Q: An aspartate juts from a helix of this target, a heavy-metal-associated domain-containing protein from Nocardioides. How does the starting nanobody meet it?

The target sequence is: MCTSCNCSTAGTQTIDISTPEAAQTWSEEFTLTGVTCGGCAGNVTDAVTNVEGVDRAEVDVARSTLTVHAPSAVPREAIAAAVSAAGYGMG

The starting nanobody is: QVQLVESGGGLVQAGGSLRLSCAASGFPSDDRNDRWYRQAPGKEREWVAAIEVLSGETYYADSVKGRFTISRDNAKNTVYLQMNSLKPEDTAVYYCNVLERLSPYETAKYWGQGTQVTVSA

Predicted complex (target, then binder):
Amino acid sequence: MCTSCNCSTAGTQTIDISTPEAAQTWSEEFTLTGVTCGGCAGNVTDAVTNVEGVDRAEVDVARSTLTVHAPSAVPREAIAAAVSAAGYGMG
Amino acid sequence: QVQLVESGGGLVQAGGSLRLSCAASGFPSDDRNDRWYRQAPGKEREWVAAIEVLSGETYYADSVKGRFTISRDNAKNTVYLQMNSLKPEDTAVYYCNVLERLSPYETAKYWGQGTQVTVSA
């Protein structure tokens, strides 16, 4: 996986979890630690968006928050693992 | 409005070839990674190939390296998967997938509906 601030690369990280649950929209906000680098927010959003089931991720550096969007709830542990693999913490 | 439409699936004999297409529309940015995944019956979805739109760099899973080629036509905003030397174990639903950097702070992922590829012995 490419980890630069301006590059993303596909990985083999997708895991089939279920049939589609298109009627439900899920969103949750998490606290980040260690996101102080100007381009580094993109590393987090790329990594989290690659997690199975995640449709979109966004980071607010000023607030140190990560927001995750998906059609249904995604395990916090999976999101935390992706954030950790990118080199950052999640509170 | 982002849309991904796959086509080109079908039934083919082992050793044959197919070319899958994924027509993309509604993507304002070239800062994205276009991918193919597949899911065989009773198995987890697995990554097959990827292309970085801006650089043109391509990547392949070991199981398909040398047999499959990912490419794109930038004018048509269409990504292709050329599948040669097909084997029965390549039988799966193939999904087009796009990871797009919407801003320095936001990344989104999109899936197509899938196209069936069946390789008979």

A: Every structure and outcome here is a prediction, not a measurement. Numbering runs sequentially along each chain, without an antibody scheme. That aspartate is the target's Asp46, and the binder's CDR3 loop meets it with a salt bridge from Arg101 and a hydrogen bond from Thr107. The loop also lies along a neighbouring strand, where the backbones of binder Tyr105, Thr107 and Lys109 pair with those of target Val59, Ala57 and Asp55.

Q: What happens on changing the binder's aspartate 34 to histidine, glutamate 106 to threonine and threonine 107 to alanine?

A: The mutant scores below the start and has no reliable pose. Alanine cannot make Thr107's side-chain hydrogen bonds to target Thr45 and Asp46, and threonine lacks the charge for Glu106's salt bridge to target Arg56. Either loss could matter, whereas Asp34 in CDR1 has no steady contact to lose.

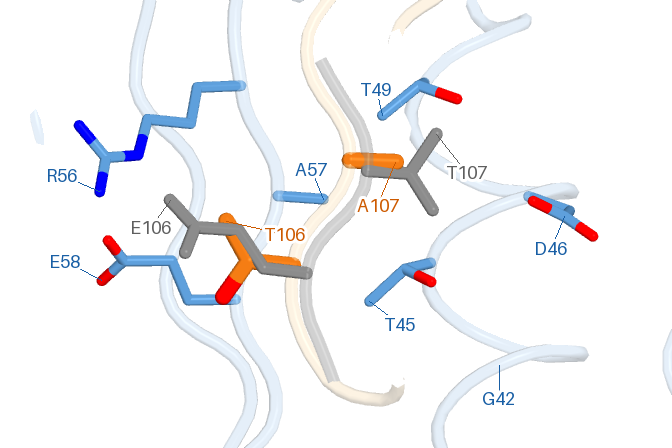
Threonine 107 to alanine and glutamate 106 to threonine, with old side chains gray, new ones orange, and target residues including Asp46 and Arg56 blue. The close-ups each come from a single predicted structure, whose polar contacts are dashed; a bond that most other predictions lack is treated as absent in the text.

Q: What about arginine 35 to lysine, alanine 50 to proline and leucine 99 to valine?

A: This is expected to be a weaker binder than the start, and its placement is uncertain. Arg35 hydrogen-bonds to target Asn50 and Leu99 rests against target Thr49, so shorter replacements may not reach. Proline might also distort the backbone at CDR2.

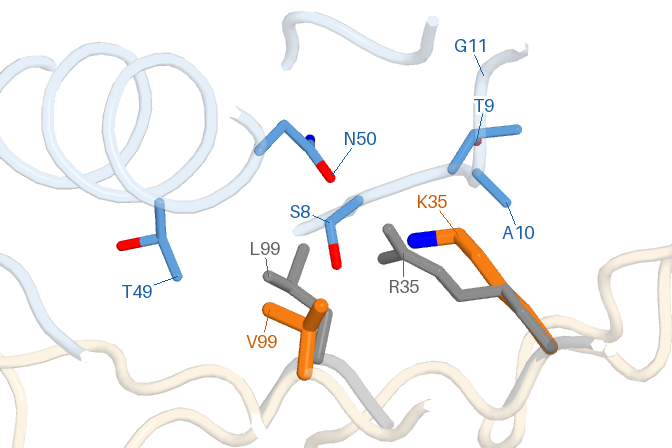
Leucine 99 to valine and arginine 35 to lysine, overlaid on the earlier pose near target Thr49 and Asn50.

Q: And arginine 35 to lysine with threonine 107 to asparagine?

A: It scores below the start, with no dependable pose. Asparagine is still polar, but it lacks the compact shape with which Thr107 fits against target Thr45, Asp46 and Thr49. The lysine may share the blame.

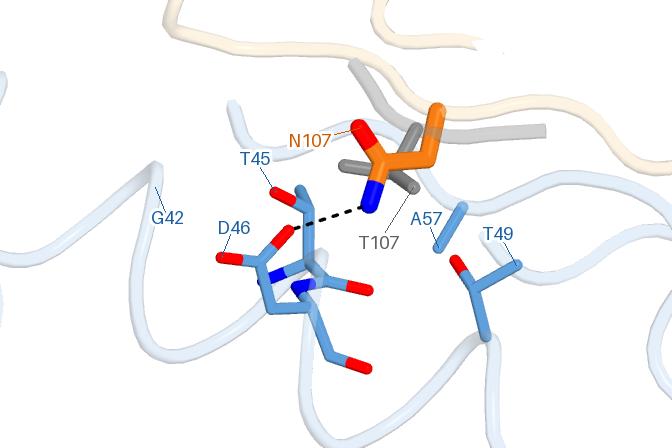
Threonine 107 to asparagine beside target Thr45, Asp46 and Thr49.

Q: How about arginine 35 to phenylalanine, tyrosine 105 to glutamate and alanine 108 to glycine?

A: A far weaker binder than the start is expected. Tyr105 lies against target Ala41 and Val61, a nonpolar patch that probably suits a carboxylate poorly. Glycine removes the methyl group touching target Arg56, and phenylalanine cannot supply the bond to target Asn50. The new contacts are unresolved.

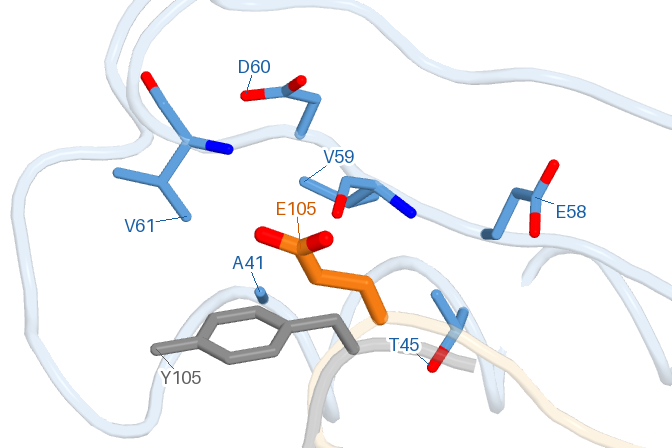
Tyrosine 105 to glutamate, overlaid on the earlier pose near target Ala41 and Val61.

Q: What of proline 28 to threonine, leucine 99 to methionine and tyrosine 105 to phenylalanine?

A: This mutant scores above the start and becomes the best design so far, so all three edits carry forward. The pose shifts. Phe105 keeps tyrosine's contacts and adds target Gly38, perhaps because a ring without a hydroxyl settles more easily there. Flexible Met99 reaches target Asn50 as well as Thr49, while position 28 in CDR1 still makes no steady contact. No single edit can take the credit.

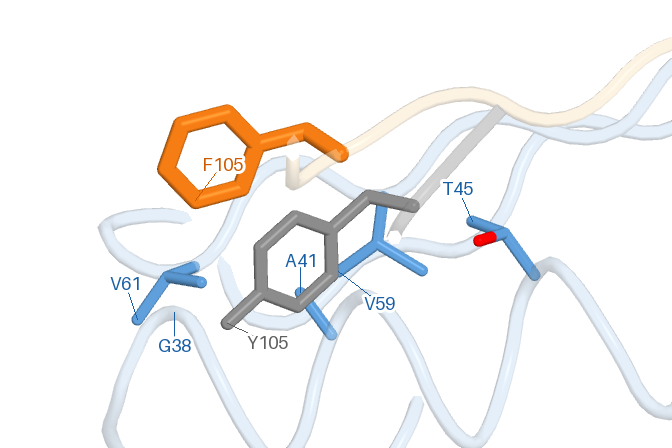
Tyrosine 105 to phenylalanine beside target Gly38, Ala41 and Val61.

Q: From there, what about methionine 99 to asparagine, arginine 101 to glutamine and threonine 107 to histidine?

A: It scores far below the best design so far and cannot be placed reliably. Neutral glutamine gives up Arg101's salt bridge to target Asp46, asparagine offers target Thr49 less nonpolar surface, and histidine's ring may crowd the helix.

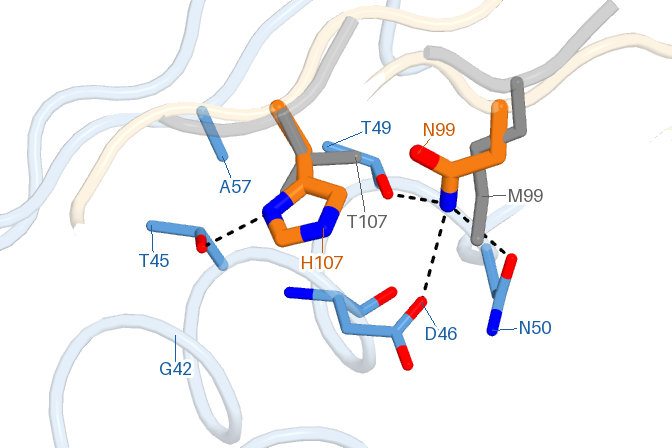
Threonine 107 to histidine and methionine 99 to asparagine near target Asp46, Thr49 and Asn50.

Q: And arginine 101 to phenylalanine, glutamate 106 to tryptophan and threonine 107 to lysine?

A: The mutant is expected to be a much weaker binder. Aromatic rings replace the charged partners of target Asp46 and Arg56, which plausibly costs both salt bridges. Without a trustworthy pose, the lysine's part is unclear.

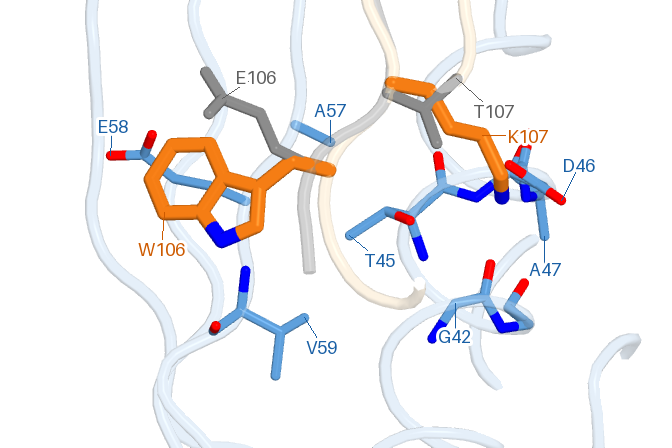
Threonine 107 to lysine and glutamate 106 to tryptophan, overlaid on the earlier pose near target Asp46 and Glu58.

Q: What does glutamate 57 to serine do alongside threonine 107 to lysine?

A: That pair scores far below the best design so far, with no settled pose. Binder Glu57, in CDR2, has no steady target contact, while Thr107 loses the hydroxyl that bonds to the helix. That loss may matter, but the two edits are not separated.

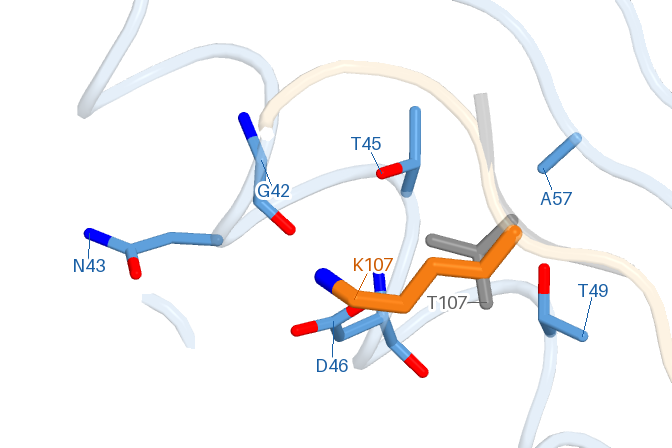
Threonine 107 to lysine, overlaid on the earlier pose near target Thr45, Asp46 and Thr49.

Q: How do proline 104 to valine, glutamate 106 to tyrosine and threonine 107 to tyrosine fare?

A: Together they are expected to give a far weaker binder, of uncertain placement. Pro104 makes a backbone hydrogen bond with target Gly42, and its ring may hold the loop in shape for it. The tyrosines remove the charge facing target Arg56 and add bulk against the helix.

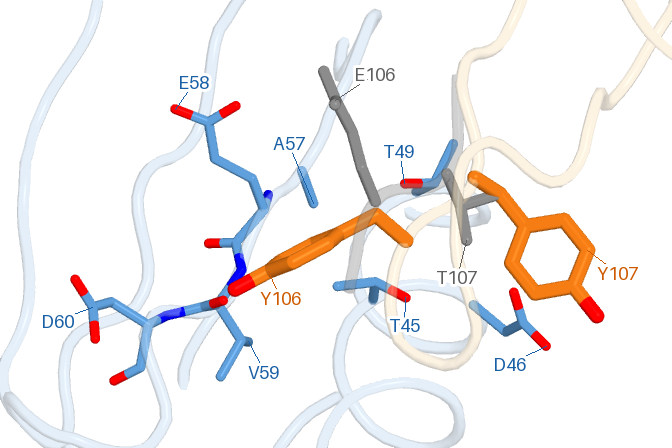
Threonine 107 to tyrosine and glutamate 106 to tyrosine, overlaid on the earlier pose near target Asp46 and Glu58.

Q: What about glutamate 106 to tryptophan, threonine 107 to isoleucine and lysine 109 to isoleucine?

A: This scores far below the best design so far, and no clear pose emerges. Three polar side chains turn hydrophobic. Lys109's amine bonds to the backbone of target Thr49 and Val51, at the helix's end, and isoleucine has no such donor.

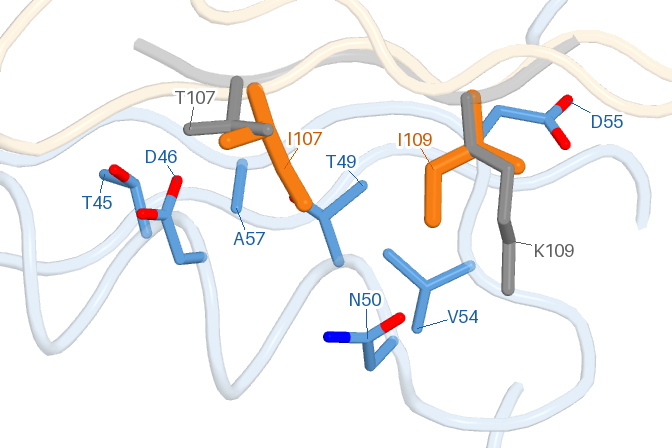
Threonine 107 to isoleucine and lysine 109 to isoleucine, overlaid on the earlier pose near target Thr49 and Asp55.

Q: And phenylalanine 105 to tryptophan with glutamate 106 to serine?

A: A weaker binder is expected. Trp105 keeps the backbone bond to target Val59 but loses the packing against Gly38, Ala41 and Val61, suggesting that the ring is too large. Ser106 only grazes the target and forms no salt bridge. A new contact between binder Lys109 and target Asp55 does not make up the difference.

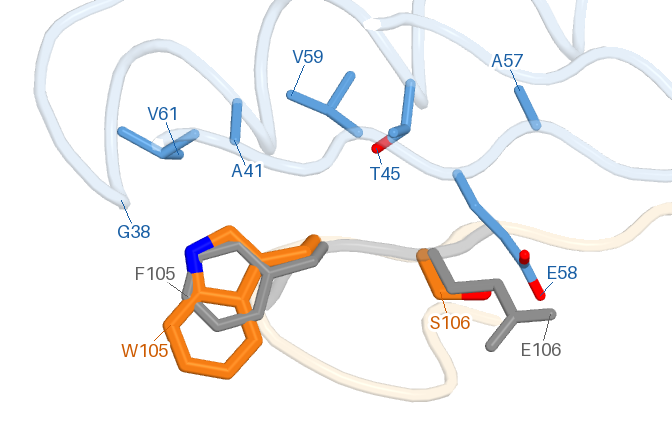
Phenylalanine 105 to tryptophan and glutamate 106 to serine near target Ala41, Glu58 and Val61.

Q: What comes of glutamate 106 to glutamine and threonine 107 to isoleucine?

A: The mutant scores far below the best design so far and lacks a reliable pose. Both edits roughly preserve shape, but one removes the charge facing target Arg56 and the other the hydroxyl facing target Thr45 and Asp46. Shape alone seems insufficient.

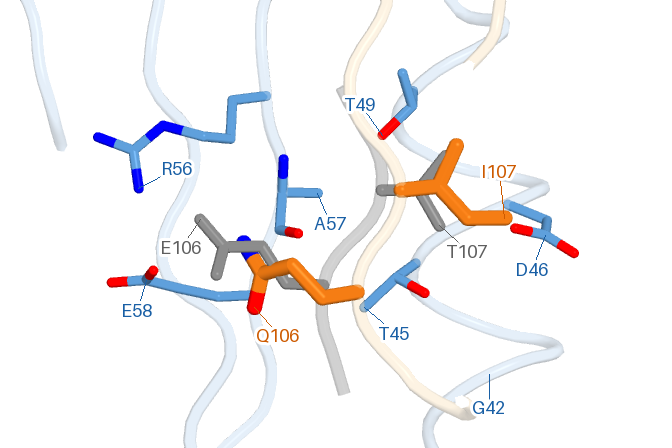
Threonine 107 to isoleucine and glutamate 106 to glutamine, overlaid on the earlier pose near target Asp46 and Arg56.

Q: How about arginine 35 to lysine, arginine 101 to asparagine and tyrosine 110 to arginine?

A: It is expected to be a much weaker binder, with its position unresolved. Short, neutral asparagine cannot reproduce Arg101's salt bridge to target Asp46, a plausible cost. Binder Tyr110 has no steady contact, though either accompanying edit could contribute.

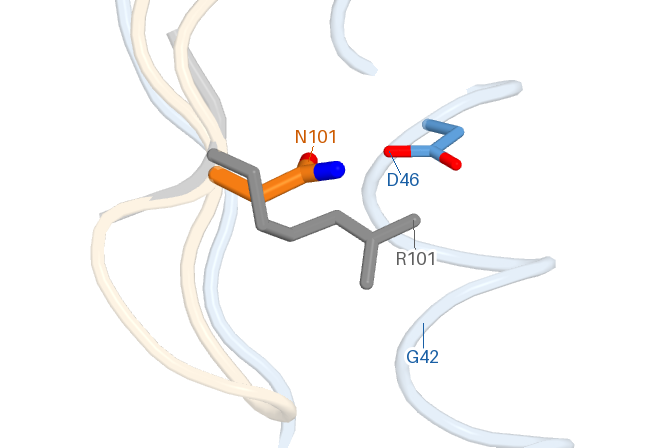
Arginine 101 to asparagine near target Gly42 and Asp46.

Q: And phenylalanine 105 to leucine with glutamate 106 to tyrosine?

A: This pair scores far below the best design so far. Leucine is nonpolar but may cover target Ala41 and Val61 less well than a flat ring, and tyrosine cannot form the salt bridge to target Arg56. The pose is too uncertain to check either idea.

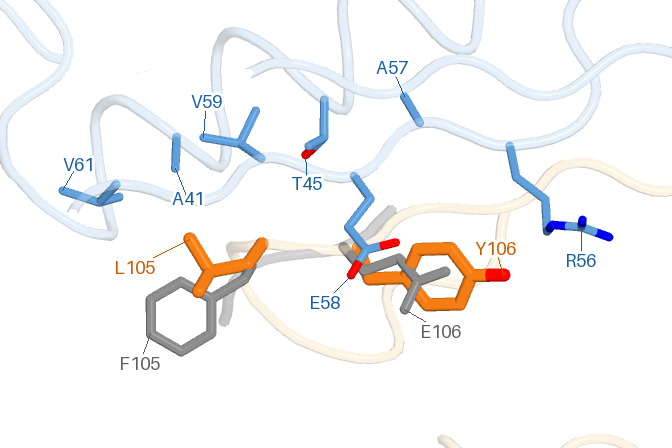
Phenylalanine 105 to leucine and glutamate 106 to tyrosine near target Ala41, Arg56 and Val61.

Q: What of arginine 101 to isoleucine, proline 104 to methionine and phenylalanine 105 to leucine?

A: The expectation is a far weaker binder, with no convincing placement. The loop gives up a charge, a backbone constraint and an aromatic ring, all facing the target helix between Gly38 and Asp46. Any of these could matter.

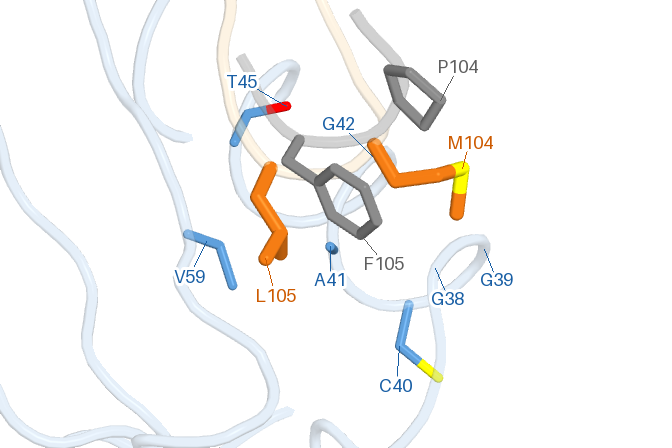
Phenylalanine 105 to leucine and proline 104 to methionine, overlaid on the earlier pose near target Gly38, Ala41 and Gly42.

Q: What about serine 55 to glycine, tyrosine 59 to aspartate and threonine 107 to lysine?

A: The mutant scores above the best design so far and replaces it, carrying all three edits forward. Lys107 trades threonine's hydrogen bonds to the helix for a salt bridge with target Asp46, while still lying against Thr45 and Thr49 and pairing with the Ala57 backbone. Binder Arg101 gains hydrogen bonds to target Thr45 and the Gly42 backbone. Meanwhile Arg35 loses its bond to target Asn50, and Lys109 its packing against target Thr49.

Neither CDR2 position has a steady contact before or after. The same lysine scores far lower when paired with glutamate 57 to serine, so the accompanying edits matter in a way the contacts do not explain.

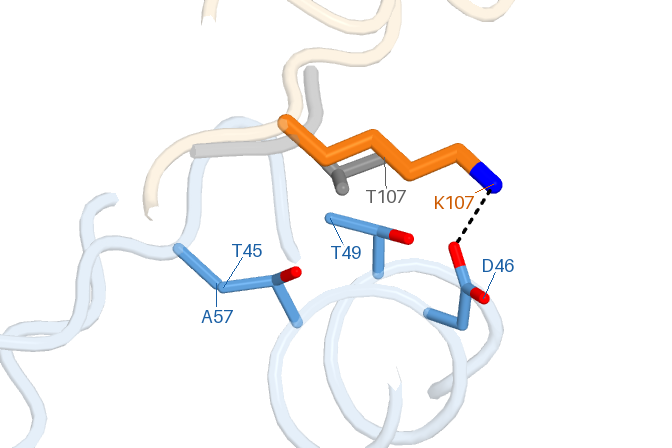
Threonine 107 to lysine beside target Thr45, Asp46, Thr49 and Ala57.

Q: How do arginine 101 to tyrosine, proline 104 to histidine and alanine 108 to valine fare?

A: They score far below the best design so far, and the pose is unreliable. Tyrosine lacks the charge with which Arg101 meets target Asp46, and is unlikely to reproduce its bonds to target Gly42 and Thr45. Histidine may loosen the loop, and valine may crowd target Arg56.

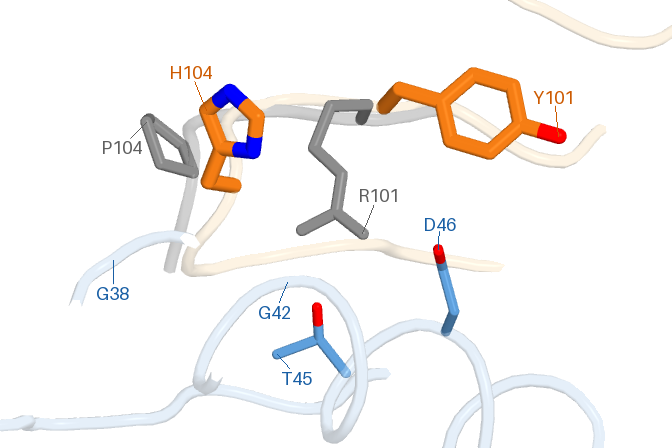
Proline 104 to histidine and arginine 101 to tyrosine near target Gly42, Thr45 and Asp46.

Q: And aspartate 34 to histidine with glutamate 52 to arginine?

A: This is expected to be a stronger binder, and both edits join the best design so far. Neither position, in CDR1 and CDR2 respectively, steadily touches the target in either form, although Lys107 now also packs against target Asp46. Removing two negative charges might ease the approach to an acidic site, but direct contacts say little here.

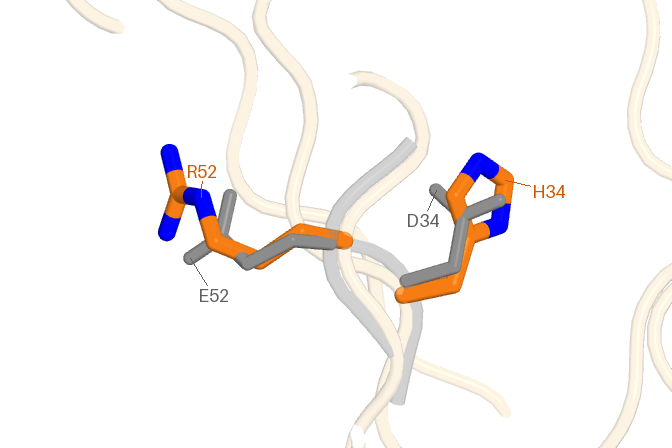
Aspartate 34 to histidine and glutamate 52 to arginine, with no target residue close enough to be drawn.

Q: What about proline 104 to aspartate with glutamate 106 to tyrosine?

A: A much weaker binder is expected, and the mutant cannot be placed with confidence. Aspartate may free the backbone that bonds to target Gly42, and it brings a negative charge near the helix. Tyrosine gives up the salt bridge to target Arg56. Either edit could be responsible.

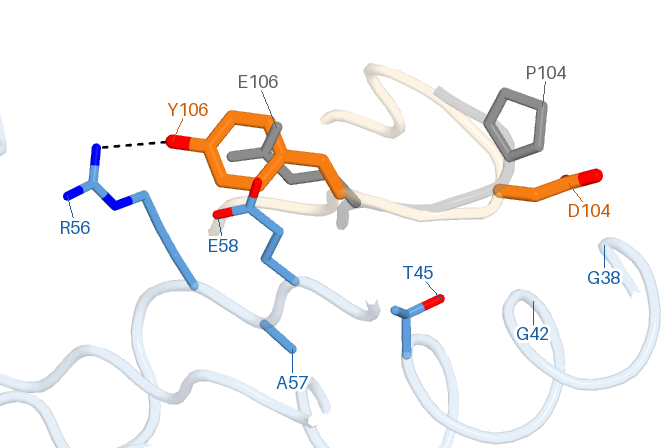
Glutamate 106 to tyrosine and proline 104 to aspartate near target Gly42, Arg56 and Glu58.

Q: Which design is best overall?

A: The one that adds His34 and Arg52 to the earlier Thr28, Gly55, Asp59, Met99, Phe105 and Lys107. It scores far above the start, and its interface is predicted with confidence.

Its sequence is: QVQLVESGGGLVQAGGSLRLSCAASGFTSDDRNHRWYRQAPGKEREWVAAIRVLGGETDYADSVKGRFTISRDNAKNTVYLQMNSLKPEDTAVYYCNVMERLSPFEKAKYWGQGTQVTVSA

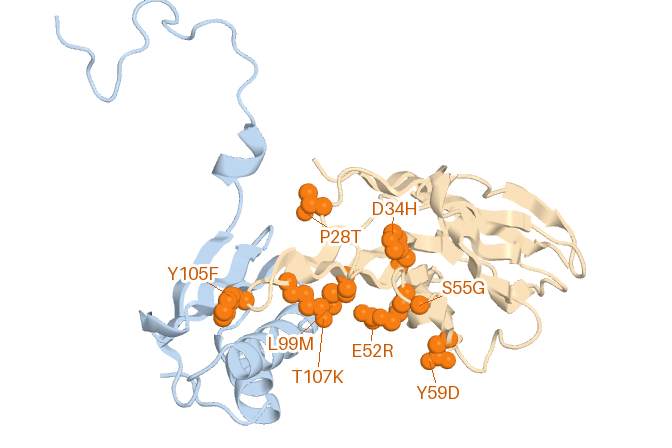
The whole final complex, with the target pale blue, the binder pale orange and the side chains that differ from the start as orange spheres.

Q: What does this target want from a binder?

A: The predictions favor a CDR3 that pairs its backbone at 105, 107 and 109 with the target's strand while reaching across to the helix. They favor positive charge facing target Asp46, from Arg101 and, in the right company, Lys107, with threonine the other workable choice at 107. Phe105 suits the patch at target Gly38, Ala41 and Val61, and Glu106 meets target Arg56 despite the nearby target Glu58. Met99 lies against target Thr49 and Asn50, Lys109 bonds to the helix's end, and rigid Pro104 and small Ala108 complete the interface.

They disfavor mutants that remove the charge at 101 or 106, replace Pro104, put glutamate, leucine or tryptophan at 105, or place a ring or nonpolar side chain at 107. Because every mutant combines edits, each of these preferences remains an inference.